Student: How does a binder cover a mostly helical surface where greasy side chains lie among charged groups and exposed backbone? That is the problem on this STAS domain-containing protein from Micrococcales.

Target: MPNTVAADPTLPLPERGHVWLDESDPALLLMSGEVDVAVVEELRDRLGVESARGTDLAAALPQVRAVDMSAVTFADSSAVGLLAGLVMALQPAGERLAVRGIGPAVETLLEVTGLLPHLAVEG

Starting minibinder, 69 residues: SKRAKEIIKKKIEEVKDEELKDLLYEALEAVEEGDVKKARNFIDSVFKSDLSDDDKMFLIEKHINAVLN

This is the structural model for those sequences.
């Protein structure tokens, strides 16, 4: 149980990771906080998919064309795997996944894995 | 990571499809050398391959895990 407001005046806690579709733009996937395996598995569960594999998640997100990562503070191989799945899902249409707001740490992950050239990196 | 590399090596021994095997070797090479150019070439080769999406995603997942973990 969380502490009472009086007993824990130091809140807010660090933002837990979250991945969700924008309410106004169904082509926009939003990410925030620490995006790790737990966050990707929560997405799997919300989408009703049996697997957290990137291509399986992407198949349940067929409208997504862009990802806003401006609020992301941490990402790992699970997050990169999801991005790779989204990139693959757009290849039959000849489209590149747009990614916005990546910081230096996320950019390094995308660079060292070789995925960065396959993304349309936007400001 | 050592575990992801071991998975790639074991898969090489099991696979009969030459294109998948060649890409598994390419993934291993990119990871062992830590070379960004080789990582880029590997991902590009996977995307251009005639492999199924399942095989492509397997290659990419193991590569990402081996590079980052």
């Amino acid at each position: 149980m969380p502490n009472t407001v009086a007993a824990d005046p130091t809140l807010p806690l660090p933002e837990r990771g979250h991945v969700w579709l924008d309410e106004s733009d169904p082509a926009l996937l939003l990410m925030s906080g620490e995006v790790d395996v737990a966050v990707v598995e929560e997405l799997r569960d919300r989408l009703g998919v049996e697997s957290a594999r990137g291509t399986d998640l992407a198949a349940a997100l067929p409208q997504v064309r862009a990802v806003d990562m401006s609020a992301v503070t941490f990402a790992d191989s699970s997050a990169v795997g999801l991005l790779a799945g989204l990139v693959m899902a757009l290849q039959p249409a000849g489209e590149r996944l747009a990614v916005r707001g990546i910081g230096p740490a996320v950019e390094t992950l995308l660079e060292v894995t070789g995925l960065l050239p396959h993304l349309a990196v936007e400001g | 990571s050592k575990r992801a590399k071991e998975i790639i090596k074991k898969k090489i021994e099991e696979v009969k499809d030459e294109e998948l095997k060649d890409l598994l070797y390419e993934a291993l090479e990119a990871v062992e050398e830590g070379d960004v150019k080789k990582a880029r070439n590997f991902i590009d080769s996977v995307f251009k391959s005639d492999l199924s999406d399942d095989d492509k995603m397997f290659l990419i997942e193991k590569h990402i895990n081996a590079v980052l973990n």

Tutor: It has to bury nonpolar surface without leaving polar groups unpartnered, here using its third and fourth helices. Every structure and binding outcome we discuss is computed, not measured. Each step modifies the working design, the best so far, and only improvements carry forward.

Student: What does Asp44→Phe + Phe47→Leu do in binder helix 3?

Tutor: Predicted binding is unchanged. Leu47 keeps phenylalanine's contacts with target Gln91 and His118 but loses Val87, Met88 and Leu115. Phe44 rests against target His118, which aspartate only grazed, so a gain may offset a loss.

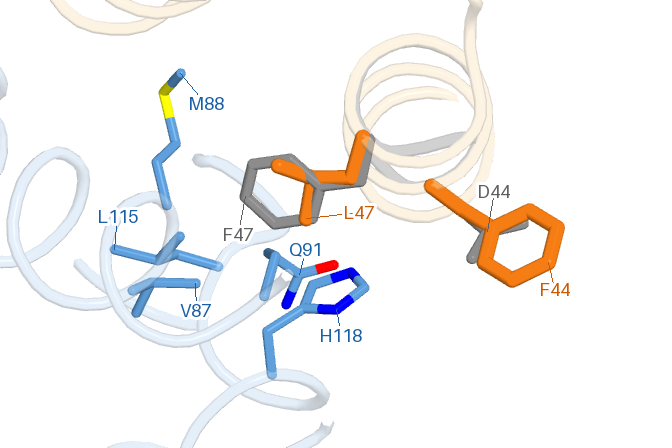
Asp44→Phe + Phe47→Leu near target Met88, Gln91 and His118, with old side chains gray, new ones orange and target residues blue. In every panel, a dashed line is a polar contact in that particular model; the text counts only contacts that most of the models share.

Student: And Lys9→Glu + Glu13→Lys, in helix 1?

Tutor: The modelled interface holds level. Neither position steadily touches the target before or after, which probably explains why exchanging their charges matters little.

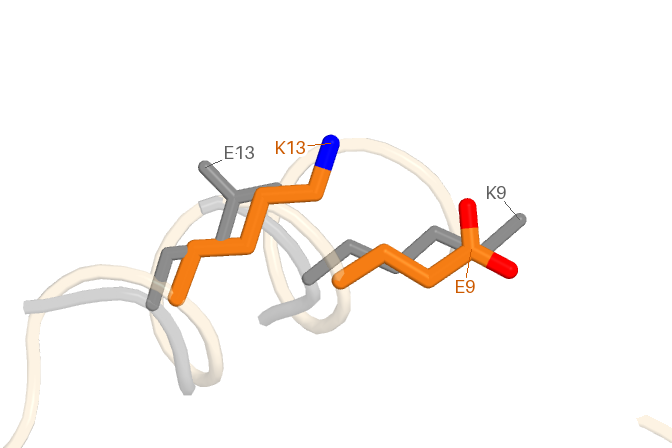
Lys9→Glu + Glu13→Lys, with no target residue close enough to draw.

Student: What about Val36→Tyr in helix 3?

Tutor: It is about as likely to bind, by the model. Tyrosine meets target Glu111 and Val112 just as valine does, and the larger ring finds no new partner.

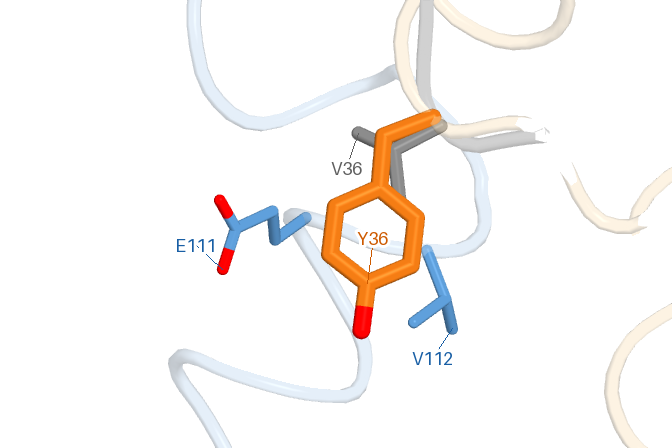
Val36→Tyr beside target Glu111 and Val112.

Student: How does Ala39→Val + Phe58→His fare, across helices 3 and 4?

Tutor: Predicted binding is greatly reduced. Ala39 skims target Val112, Thr113 and Gly114, whereas valine presses on Thr113, and binder Val36 loses target Val112. Either residue at 58 only brushes target Arg53. The branched valine may crowd a close approach, but neither substitution is tested alone.

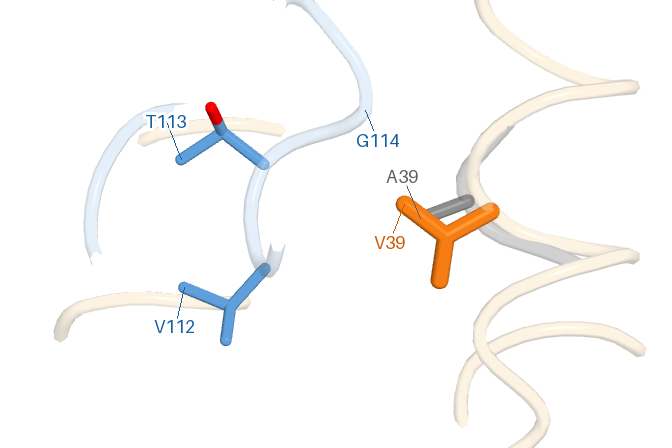
Ala39→Val beside target Val112, Thr113 and Gly114.

Student: What happens with Phe47→Asn?

Tutor: The modelled interface deteriorates severely. Phenylalanine lies among target Val87, Met88, Gln91, Leu115 and His118, while the asparagine variant cannot be placed reliably. A small polar amide presumably covers this largely nonpolar patch poorly.

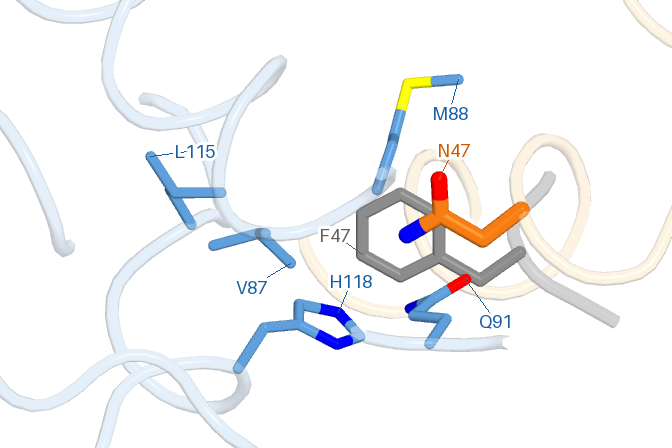
Phe47→Asn with target Val87, Met88, Leu115 and His118.

Student: And Phe47→Lys + His63→Tyr?

Tutor: This variant is far less likely to bind, by the model. His63, in helix 4, originally hydrogen-bonds to the backbone of target Thr113, but the new contacts are too uncertain to describe. Given the asparagine result, I suspect the charge replacing the ring at 47.

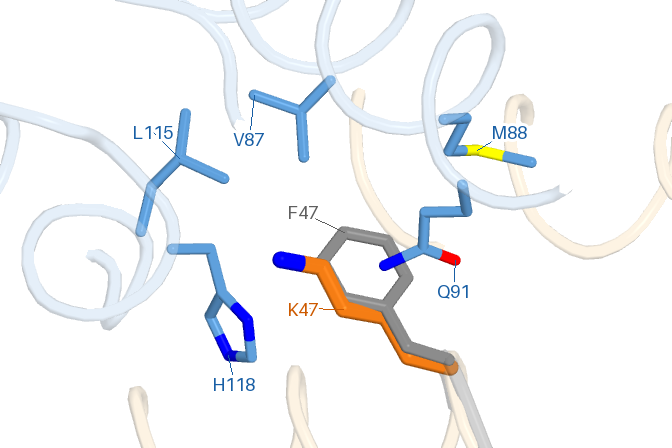
Phe47→Lys laid onto the earlier pose, near target Val87, Met88 and His118.

Student: What follows from Phe58→Met + Ile60→Pro in helix 4?

Tutor: Predicted binding is sharply reduced, and no dependable arrangement emerges. Beforehand, Ile60 leans on target Met88 and Phe58 hardly reaches target Arg53. Proline lacks the backbone hydrogen a helix needs, so distortion is plausible, though the pair leaves the cause open.

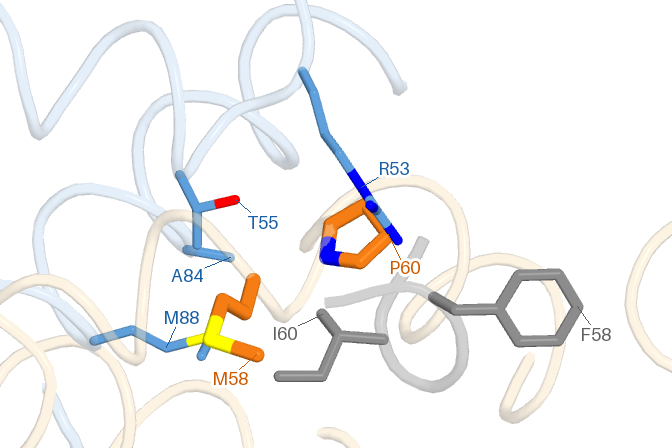
Phe58→Met + Ile60→Pro laid onto the earlier pose, near target Arg53 and Met88.

Student: How about Arg40→Tyr in helix 3?

Tutor: There is no real change in predicted binding. The salt bridge to target Glu111 disappears, while tyrosine keeps target Pro117 and adds His118. The bridge seems dispensable, at least when a ring supplies other packing.

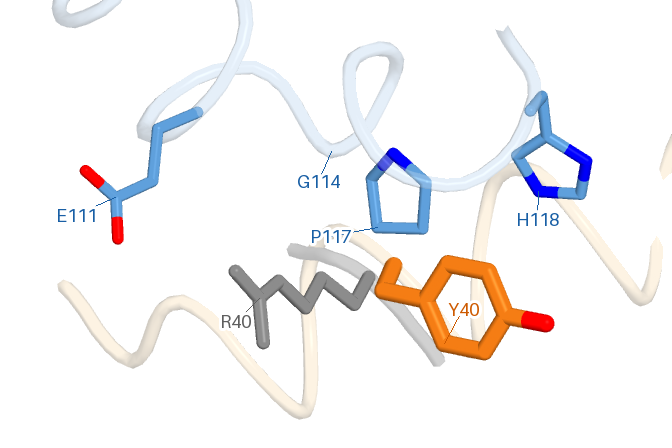
Arg40→Tyr near target Glu111, Pro117 and His118.

Student: And Arg40→Gln + Phe47→Asn?

Tutor: The modelled interface deteriorates badly, leaving no trustworthy placement. Both the charge facing target Glu111 and the ring against target Met88 are gone. Phe47→Asn alone is similarly damaging, so this says little about glutamine.

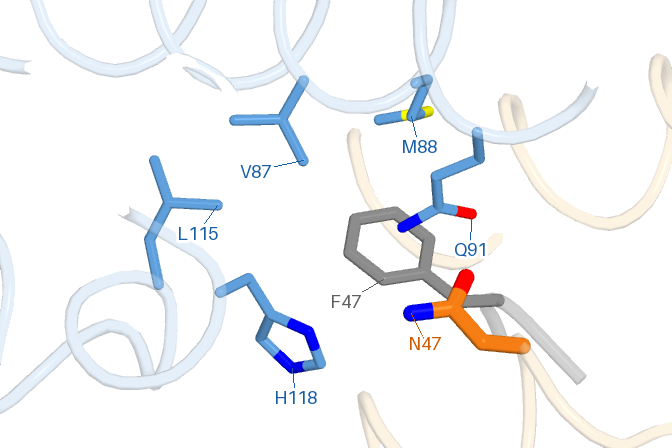
Phe47→Asn beside target Val87, Met88, Gln91 and His118.

Student: What does Val67→Gly do, near the end of helix 4?

Tutor: It makes binding much less likely, by the model. Valine covers target Val112 and Thr113, whereas glycine makes no lasting contact. Lost packing and a more flexible helix could both contribute.

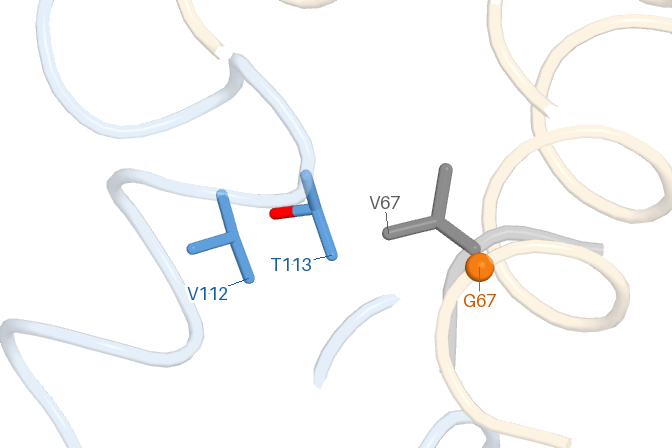
Val67→Gly beside target Val112 and Thr113.

Student: And Ile64→Met, a turn earlier?

Tutor: Predicted binding is reduced. Methionine retains target Val80 and Thr113 but loses isoleucine's contact with Ser77. Both side chains are hydrophobic, which suggests that the compact, branched shape fits better.

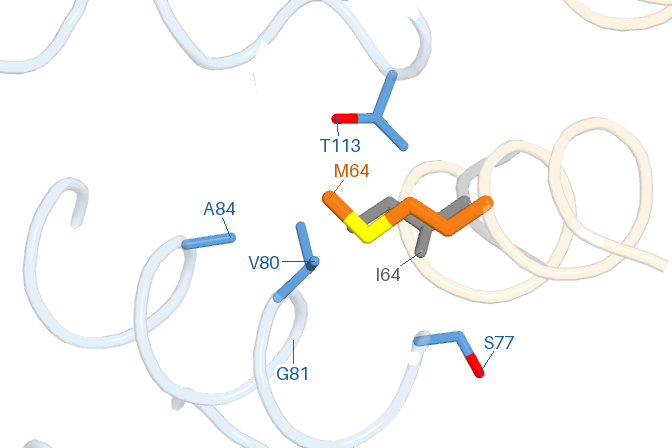
Ile64→Met near target Ser77, Val80 and Thr113.

Student: What about Asp53→Leu, early in helix 4?

Tutor: Predicted binding stays about the same. Leucine keeps aspartate's contact with target Met88 and adds Thr55, apparently to little effect. The working design is still the starting sequence.

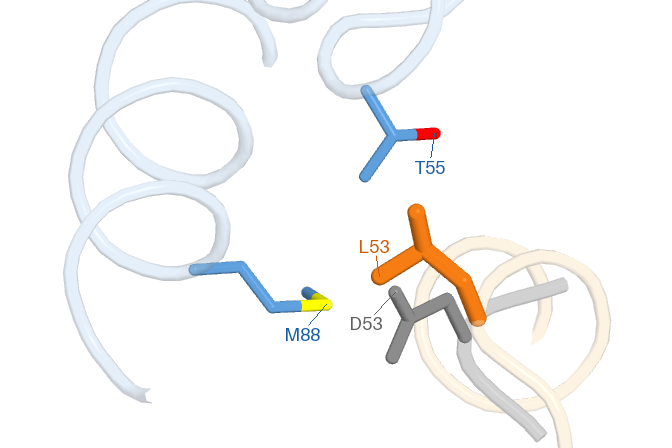
Asp53→Leu beside target Thr55 and Met88.

Student: What comes of Asp53→Trp + His63→Tyr?

Tutor: The modelled interface improves, and both substitutions enter the working design. Trp53 keeps target Met88 and adds Thr55 and Ala89, the latter not contacted by leucine. Tyr63 preserves the hydrogen bond to the backbone of target Thr113 and also nestles against that residue. Elsewhere, binder Glu61 gains a hydrogen bond to the backbone of target Gly54, although binder Val36 and Val67 lose some packing. The larger rings may cover the surface more fully, but this step cannot divide the credit between them.

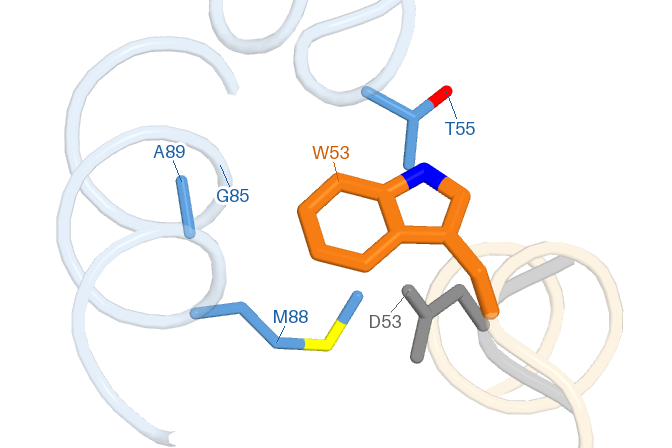
Asp53→Trp near target Thr55, Met88 and Ala89.

Student: From there, what does Lys56→Glu + Phe58→Val do in helix 4?

Tutor: By the model, binding becomes far less likely, and the binder's position is uncertain. Lys56 had rested on target Met88, while Phe58 had no consistent partner. Glutamate offers less hydrocarbon than lysine, and valine might weaken the binder's fold. Every step replacing Phe58 fares badly, but always with another substitution, so the contacts don't settle it.

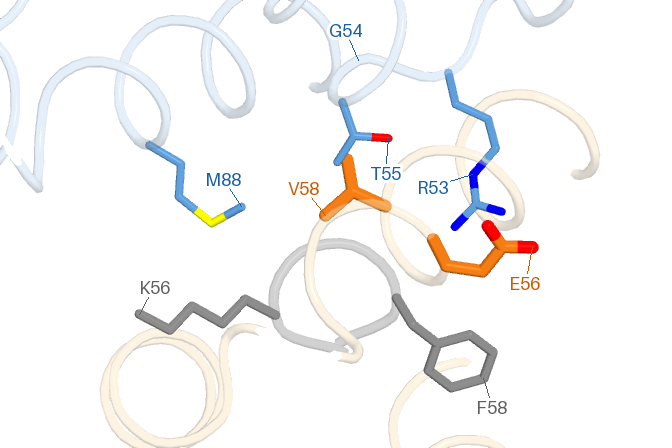
Lys56→Glu + Phe58→Val laid onto the earlier pose, near target Arg53, Thr55 and Met88.

Student: And Met57→Gln, between those positions?

Tutor: Predicted binding is improved, so Gln57 joins the working design. Methionine lay against target Thr55, Gly85 and Met88. Glutamine instead hydrogen-bonds to target Arg53, Thr55 and Asp56, while packing against the first two. Its amide can both donate and accept hydrogen bonds, which probably suits this polar edge well enough to outweigh the contacts that binder Ile64 and Asn65 lose with target Ser77.

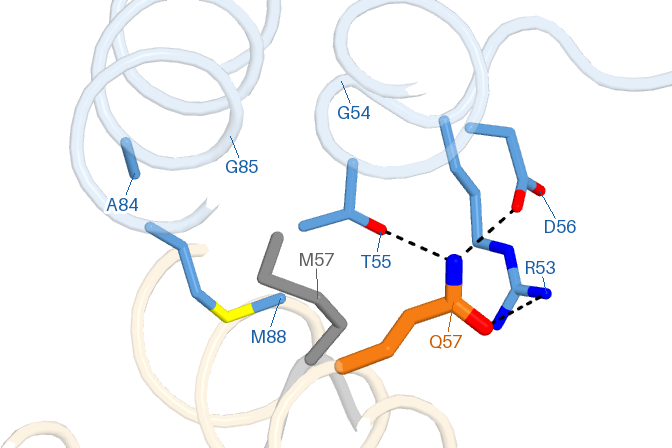
Met57→Gln near target Arg53, Thr55, Asp56 and Met88.

Student: How does Ile43→Val + Tyr63→Trp fare, across helices 3 and 4?

Tutor: The modelled interface deteriorates, so neither is kept. The shorter Val43 still touches target Gly114 but loses His118. Trp63 retains the backbone hydrogen bond to target Thr113 without tyrosine's packing. Either loss could be responsible, and contacts also shift elsewhere along helix 4.

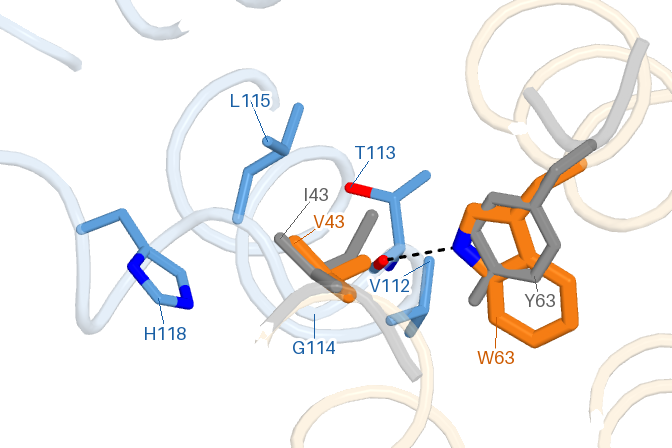
Ile43→Val + Tyr63→Trp near target Thr113, Gly114 and His118.

Student: Which design is best overall?

Tutor: The one carrying Asp53→Trp + Met57→Gln + His63→Tyr. Its modelled interface is confident, and predicted binding is greatly improved over the start.

Final design: SKRAKEIIKKKIEEVKDEELKDLLYEALEAVEEGDVKKARNFIDSVFKSDLSWDDKQFLIEKYINAVLN

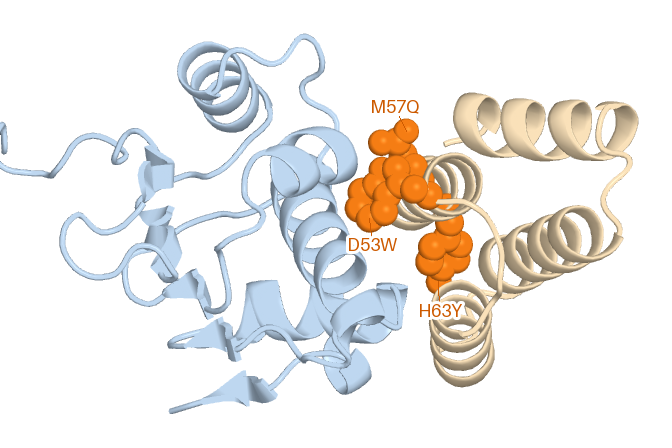
The final complex, with the target pale blue, the binder pale orange and the changed side chains Trp53, Gln57 and Tyr63 as orange spheres.

Student: So what does this target want from a binder?

Tutor: The predictions favor hydrophobic cover around target Met88 and His118, supplied by binder Phe47 with Ile43, Trp53 and the stem of Lys56. Leucine at 47 is tolerated, at least alongside Phe44. Binder Ile64, Val67 and Leu68 provide branched nonpolar side chains for the patch around target Val80 and Val112.

At the polar spots, the predictions favor hydrogen-bonding partners: binder Gln57 and Glu61 for the target stretch from Arg53 to Asp56, and binder Tyr63, which arrives together with Trp53, for the backbone of target Thr113. Binder positions 36 and 40 accept tyrosine without benefit.

In the binder, avoid a polar residue at 47, glycine at 67 and methionine at 64. Paired substitutions also argue, less firmly, against more bulk at 39, less at 43, glutamate at 56, proline at 60, tryptophan at 63 and replacing Phe58.